The target is a DUF2249 domain-containing protein from Rhodospirillales.

Target sequence: MVEDTNARDASVDDAIPSFDLRGLEPPQPAVAILTLIDGPDCGDAILVRLEREPIFLYPELLERGWRWELVSSLPGDVNLRLTRNLRKTE

Starting minibinder, the first reference: SRRARRLLRFILFVVLDLFYDKPEIVEDIEEELRIIDEEDDEELDDAVIERAVRALKRHIKKPSIVRDLARILDEYMPRYRGVAKRIVRRLLAR

Predicted complex (target, then binder):
């Protein structure tokens, strides 16, 4: 009975919260993302759907110990995975 | 004060996101962020604060945008309300 060491590929990926922020006027989507990741209930990863890539948010994410991955990008439909930086908590 | 640095960085980020498709504005505002980030002292020099405010006034022409900024600051930066009100008043002053 060897226990799985929680290798991150269990069913946890199916539970990553997803937020659709399209329809909001700038700068509200970027501010909403900061609200989500600063919130006490935010886990280690979220998916956000946006109308454009929020490039000016990225320095703020780094300050908060988060990183980003552009999952897909089409005009008006950008999907971004945000992940808490596990080796760098500030 | 140290509060002025944190608040100005947040304001400049909000303005960058708001004007993301205006390259001239983005360039000016990114310069102010670079200057603030290069300051060694935790307290910003008043001259650095003043130039950032002038850059914001140069590009934010509509009072409604300043009022929207004020609402964002009040909701997301409540610990900075005093400094935020002073900066907002300077942005509205003509």
């Amino acid at each position: 009975m060897v226990e799985d060491t929680n290798a991150r590929d269990a069913s946890v990926d199916d539970a990553i919260p997803s937020f659709d922020l399209r329809g909001l006027e700038p700068p509200q989507p970027a501010v909403a993302i900061l609200t989500l990741i600063d919130g006490p209930d935010c886990g280690d990863a979220i998916l956000v759907r946006l109308e454009r890539e929020p490039i000016f948010l990225y320095p703020e994410l780094l300050e908060r110990g988060w990183r980003w991955e552009l999952v897909s990008s089409l005009p008006g439909d950008v999907n971004l995975r945000l992940t808490r930086n596990l080796r760098k908590t500030e | 004060s140290r509060r002025a640095r944190r608040l100005l960085r947040f304001i400049l980020f909000v303005v960058l996101d708001l004007f993301y498709d205006k390259p001239e504005i983005v360039e000016d505002i990114e310069e102010e962020l670079r200057i603030i980030d290069e300051e060694d002292d935790e307290e910003l020099d008043d001259a650095v604060i003043e130039r950032a405010v002038r850059a914001l006034k140069r590009h934010i022409k509509k009072p409604s945008i300043v009022r929207d900024l004020a609402r964002i600051l009040d909701e997301y930066m409540p610990r900075y309300r005093g400094v935020a009100k002073r900066i907002v008043r300077r942005l509205l002053a003509r």

All structures and binding changes here come from computation, not from experiment.

Problem: Binder Y20, in a loop, rests against target P26, R52 and F56. What does replacing Y to G at position 20 do?

Solution: The predicted effect is strongly negative, and the candidate has no reliable binding pose. Glycine removes the whole side chain and probably loosens the loop.

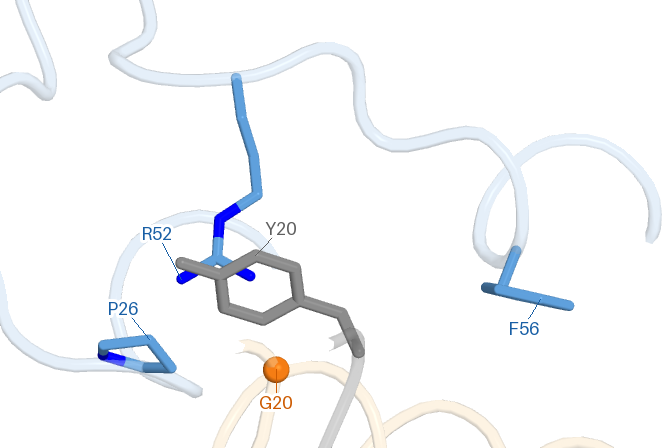
Y to G at position 20, with the old side chain gray, the new residue orange and target P26, R52 and F56 blue. Throughout, dashed lines are the polar contacts of just the one model drawn; the text goes by what most predictions agree on, which may be fewer bonds.

Problem: What about Y to F at position 20, against the same target residues?

Solution: This candidate scores far below the reference and cannot be placed with confidence. Only the hydroxyl is missing, suggesting that it matters, though the contacts do not show how.

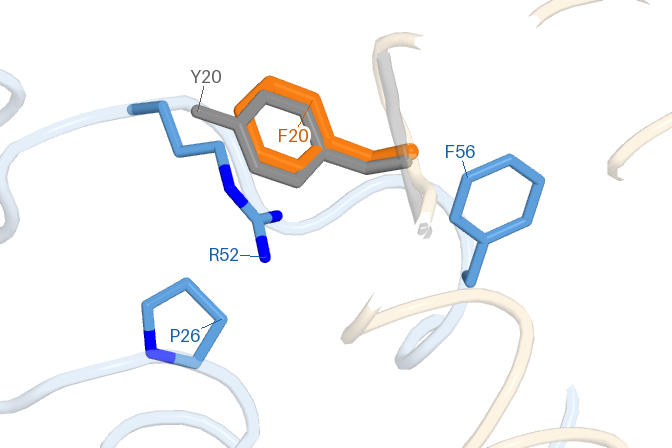
Y to F at position 20, overlaid on the reference pose, near target P26, R52 and F56.

Problem: Binder L16, in helix 1, lies against target F56. How does L to K at position 16 fare?

Solution: It is predicted to be highly deleterious, leaving the pose uncertain. A charged side chain is probably a poor substitute in this hydrophobic contact.

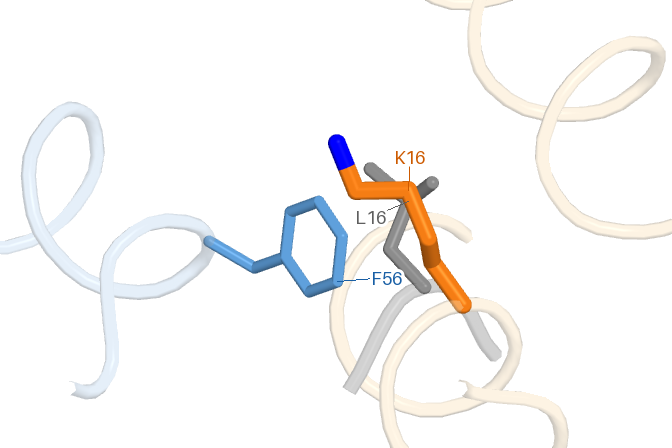
L to K at position 16, beside target F56.

Problem: Binder L18, in helix 1, only grazes target P26 and P27. Does L to D at position 18 matter?

Solution: The calculation heavily disfavors it and finds no dependable pose. So light a contact hardly explains this; aspartate may destabilize the binder's own fold.

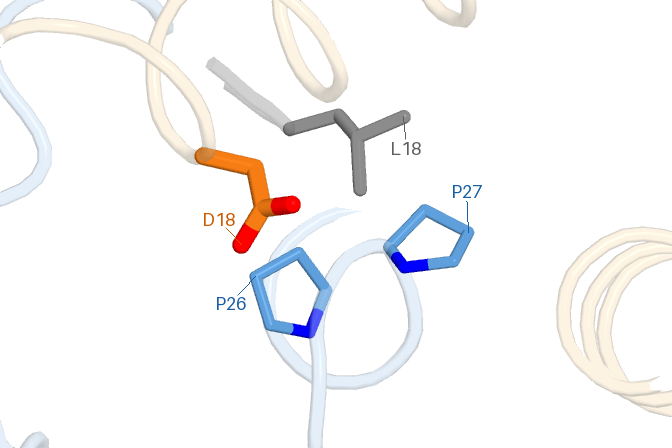
L to D at position 18, near target P26 and P27.

Problem: Binder D17, in helix 1, touches target P27 and holds target R52 through a salt bridge and a backbone hydrogen bond. What follows from D to K at position 17?

Solution: It is expected to reduce affinity sharply, and no convincing pose emerges. Reversing the charge likely turns attraction to R52 into repulsion.

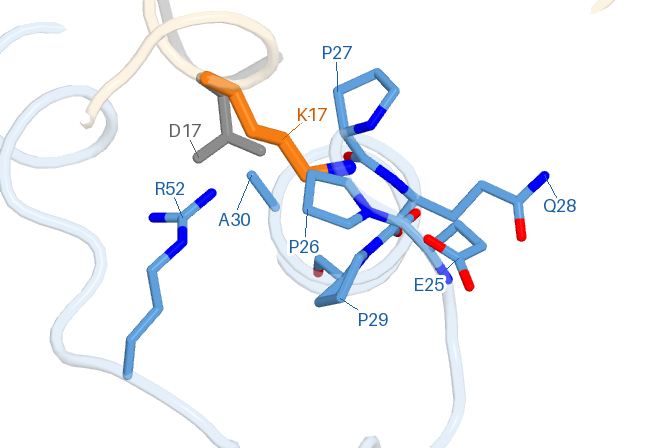
D to K at position 17, overlaid on the reference pose, near target P27 and R52.

Problem: Binder I72, in helix 4, meets target V31. What is the effect of I to T at position 72?

Solution: The candidate falls far below the reference, with its placement unresolved. Smaller and more polar, threonine presumably covers V31 less well.

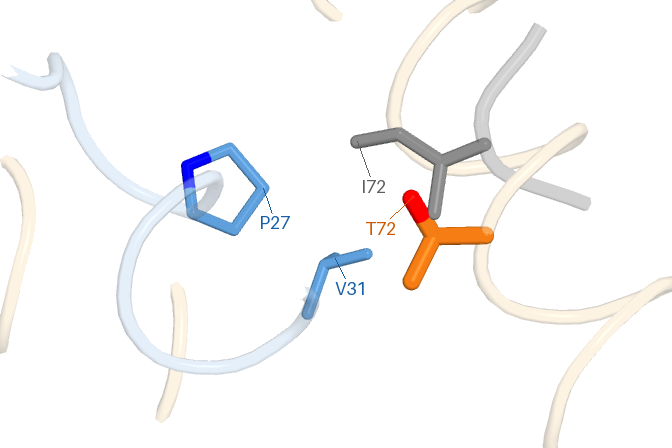
I to T at position 72, near target P27 and V31.

Problem: Binder F10, in helix 1, just brushes target L34. How does F to Q at position 10 compare?

Solution: The predicted effect is very negative, and the binding mode is uncertain. The ring may support hydrophobic packing more than its faint target contact suggests.

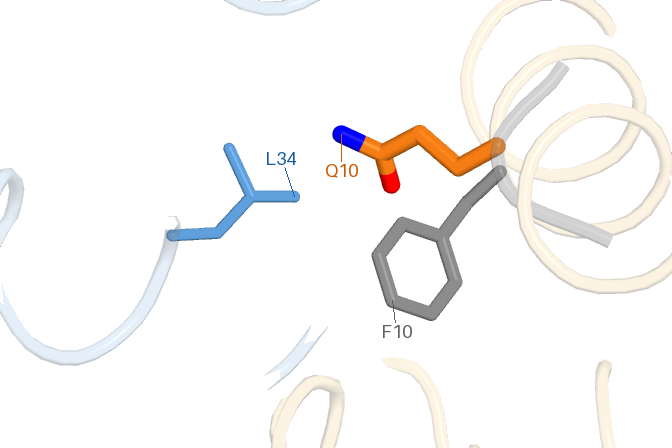
F to Q at position 10, overlaid on the reference pose, near target L34.

Problem: Binder R6, in helix 1, forms a salt bridge with target E60 but sits near the like-charged target R64. What does R to M at position 6 bring?

Solution: It is predicted to be deleterious and gives no trustworthy pose. Losing the bridge apparently outweighs any relief from repulsion.

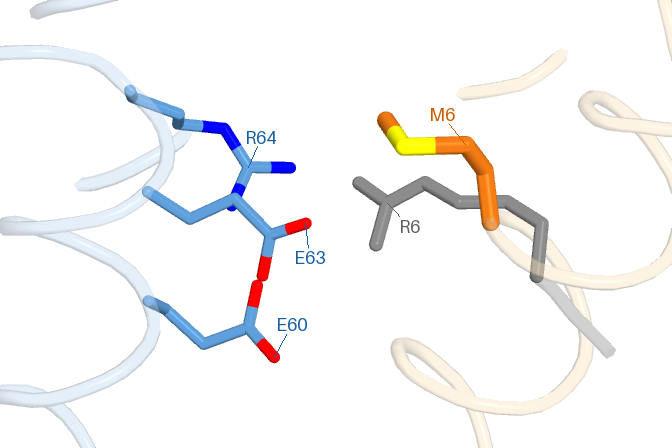
R to M at position 6, near target E60, E63 and R64.

Problem: Binder R9, in helix 1, makes salt bridges with target E60 and E63 and leans on the latter. What about R to H at position 9?

Solution: The calculation strongly disfavors it and settles on no pose. Histidine, shorter and mostly uncharged, probably cannot sustain those bridges.

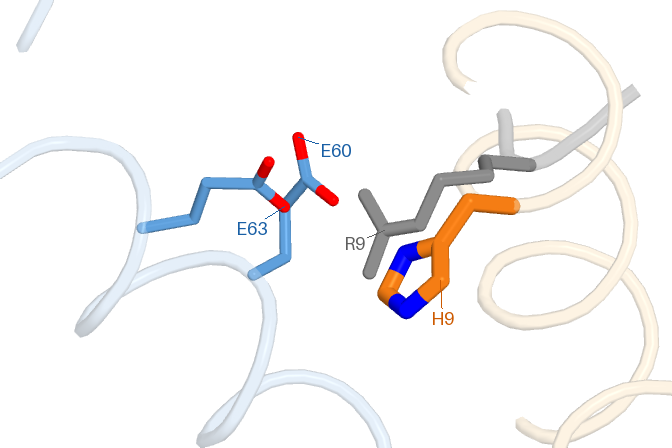
R to H at position 9, near target E60 and E63.

Problem: Returning to binder L16 and its contact with target F56, how does L to H at position 16 do?

Solution: A large drop in affinity is expected, with no reliable pose. As with lysine, polarity seems ill suited to this spot.

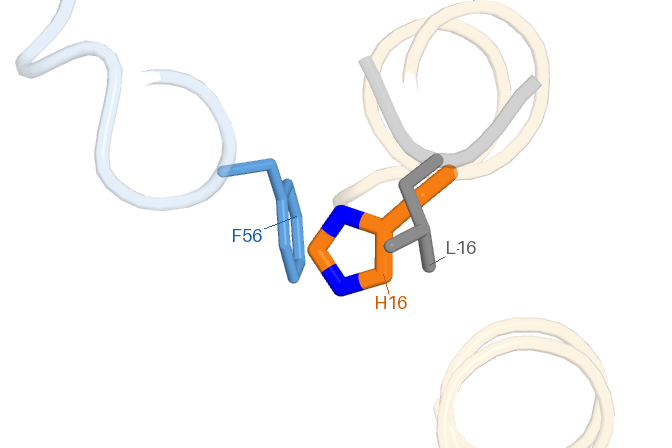
L to H at position 16, overlaid on the reference pose, beside target F56.

Problem: Binder E30, in helix 2, has only glancing contact with target F56. What comes of E to I at position 30?

Solution: The candidate scores below the reference, and its pose is in doubt. The contacts offer no clear explanation.

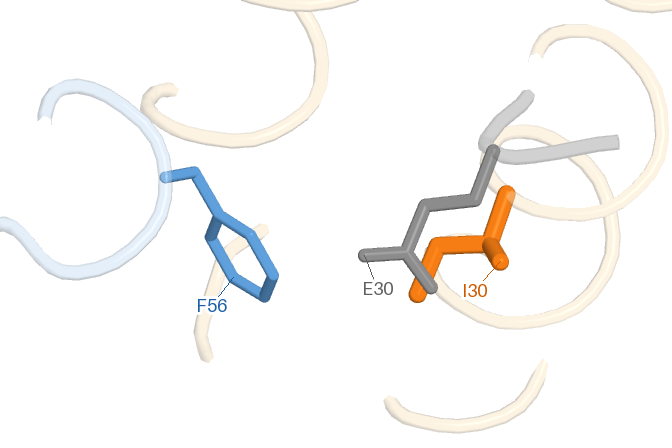
E to I at position 30, near target F56.

Problem: With binder I72 still against target V31, what does I to V at position 72 do?

Solution: It is predicted to be very deleterious, without a dependable pose. Valine is hydrophobic but one carbon smaller, so the fit here appears to depend on size.

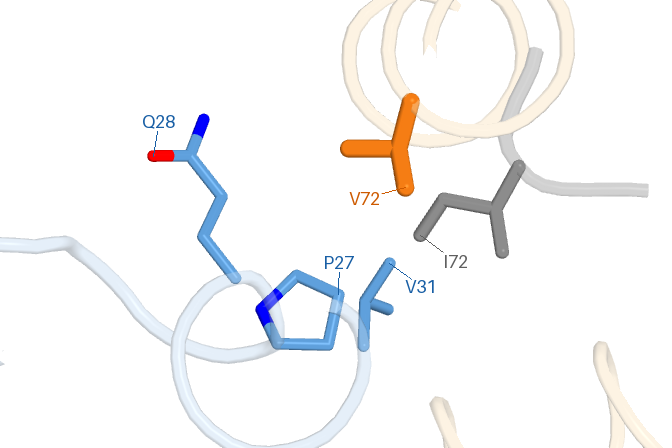
I to V at position 72, near target P27, Q28 and V31.

Problem: Binder E75, in helix 4, makes no persistent contact with the target. What is the effect of E to K at position 75?

Solution: The replacement is predicted to be beneficial, and this candidate becomes the reference. K75 also lacks a lasting contact, so direct interactions do not explain the gain. Positive charge may suit the acidic target at longer range.

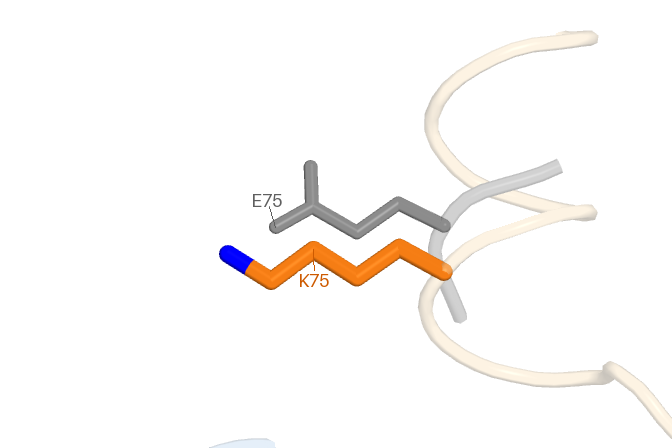
E to K at position 75, with no target residue near enough to draw.

Problem: In the reference carrying K75, binder Y76 in helix 4 lies against target L34, T35 and D38. How does Y to V at position 76 fare?

Solution: The calculation favors it, and V76 joins K75 in the reference. Valine keeps the L34 contact and gains a backbone hydrogen bond with target R64. Binder F10 now reaches target E60 and binder K75 reaches target T35, while binder F13 leaves target L34 and E60, and binder D17 loses its backbone hydrogen bond to target R52. Removing the bulky ring may let the helices settle differently.

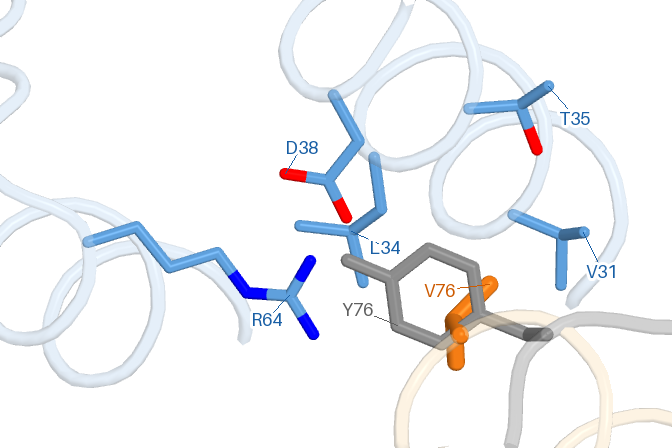
Y to V at position 76, near target L34, T35, D38 and R64.

Problem: Binder F10 now sits against target L34 and E60. What follows from F to Y at position 10?

Solution: The predicted effect is strongly negative, and no pose is convincing. Together with the glutamine result, this suggests that the site tolerates polar groups poorly.

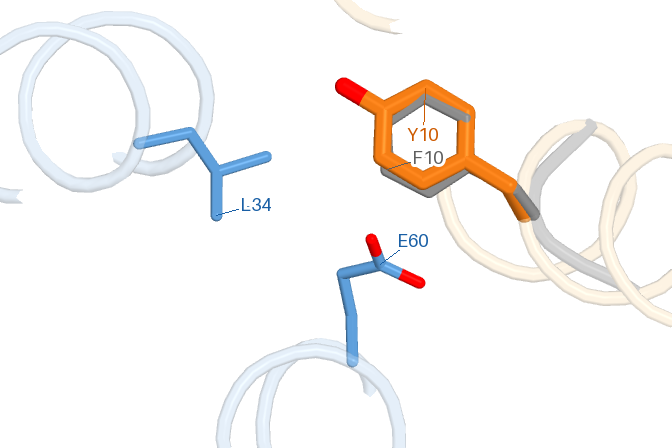
F to Y at position 10, overlaid on the reference pose, near target L34 and E60.

Problem: Binder D17 retains its contact with target P27 and its salt bridge to target R52. What about D to A at position 17?

Solution: It is expected to reduce affinity greatly, leaving the pose unresolved. Alanine adds no repulsion, so the acidic group itself appears important.

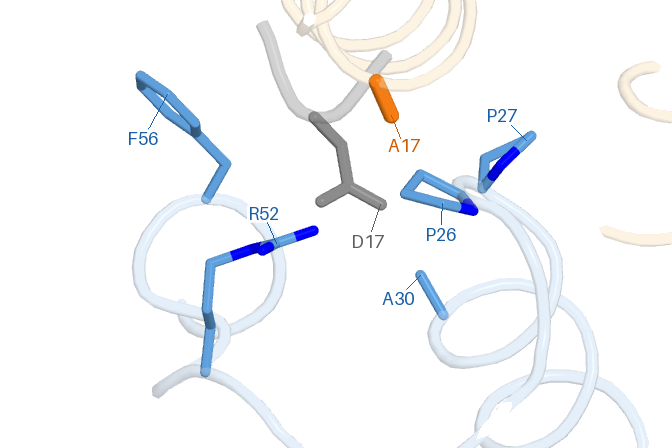
D to A at position 17, near target P27 and R52.

Problem: Binder I72 continues to touch target V31. How does I to F at position 72 compare?

Solution: The candidate scores far below the reference. F72 reaches target A30 as well as V31, but binder L16, D17 and Y20 lose their packing against target F56, P27 and P26, respectively. The larger ring may push the binder out of register.

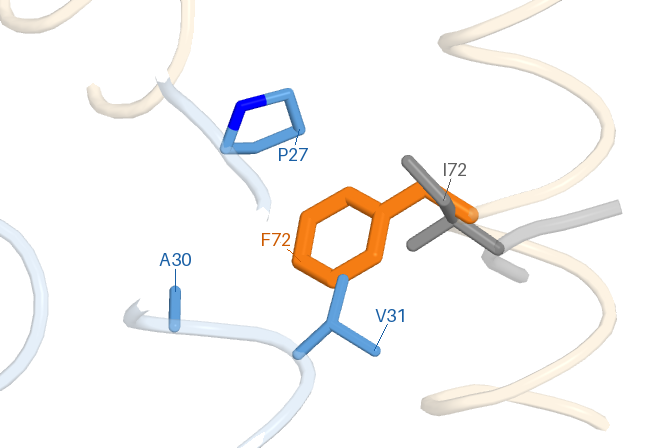
I to F at position 72, near target P27, A30 and V31.

Problem: Binder L16 still meets target F56. What does L to F at position 16 do?

Solution: The calculation disfavors it. F16 keeps the F56 contact, while binder R9 and L18 gain packing against target P59 and P27, respectively. Added contacts need not mean a better fit: leucine's shape seems to suit this site best among those tried.

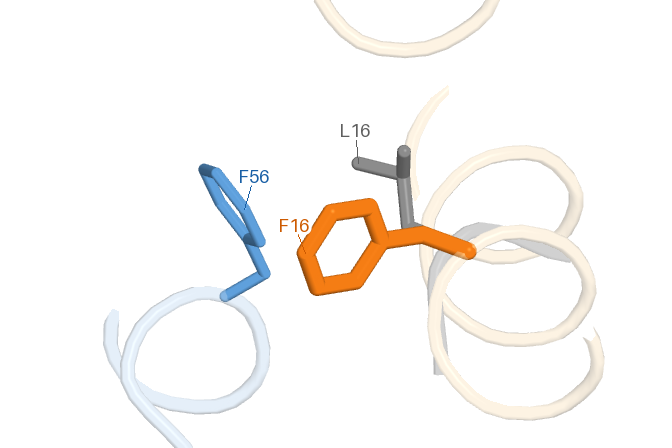
L to F at position 16, beside target F56.

Problem: Binder V76 touches target L34 and has a backbone hydrogen bond with target R64. What comes of V to L at position 76?

Solution: It is expected to enhance affinity greatly and becomes the reference. L76 gives up the hydrogen bond but covers target V31 as well as L34, and binder F13 regains target L34 and E60. Leucine probably fills this hydrophobic patch better than valine, without tyrosine's bulk.

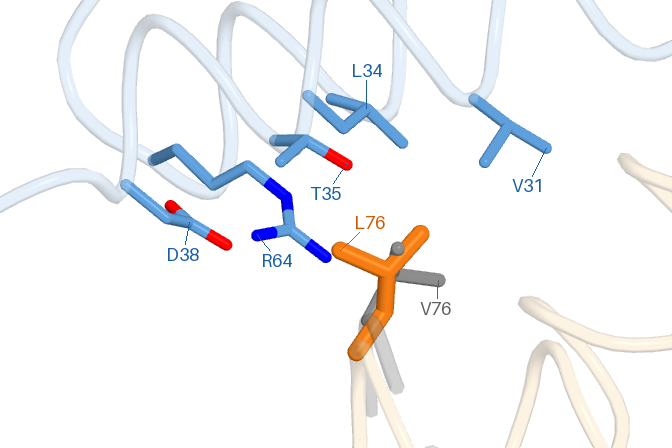
V to L at position 76, near target V31, L34 and R64.

The best design differs from the start by E to K at position 75 and Y to L at position 76. It scores far above the start, with a confidently modelled interface.

Final sequence: SRRARRLLRFILFVVLDLFYDKPEIVEDIEEELRIIDEEDDEELDDAVIERAVRALKRHIKKPSIVRDLARILDKLMPRYRGVAKRIVRRLLAR

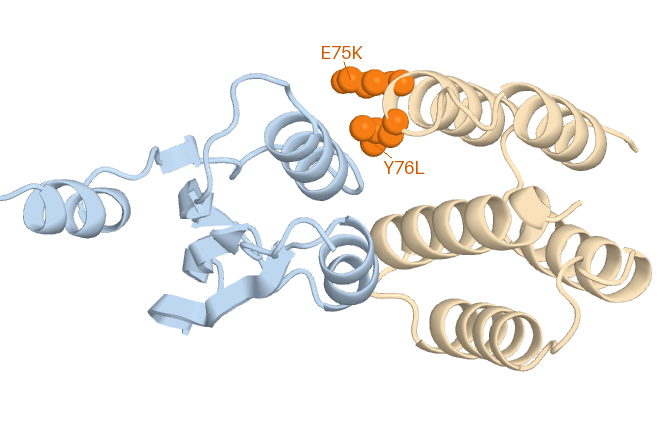
The final complex, with the target pale blue, the binder pale orange and the changed side chains as orange spheres.

Against this target, the predictions favor closely fitted hydrophobic side chains flanked by complementary charges. Binder F13, never replaced, spans target A30, L34, F56, L57 and E60. Around it, the favored binder residues are F10 against target L34, L16 against target F56, I72 against target V31, and L76 against target V31 and L34. Binder V14 and V26, also untested, cover target P27 and F56, respectively.

At the edges, the calculation favors an acid at binder position 17 for target R52, and tyrosine at 20 for target P26, R52 and F56. It prefers arginine at binder positions 6 and 9, near target E60 and E63, although only R6 holds those salt bridges in the final model. Lysine is favored over glutamate at binder position 75.

The predictions argue against polar groups at binder positions 10 and 16, extra bulk at 16, resizing I72, and removing the hydroxyl of Y20 or the charges of R6, R9 and D17. Even binder L18 and E30, which hardly meet the target, score better unchanged than with the replacements tried.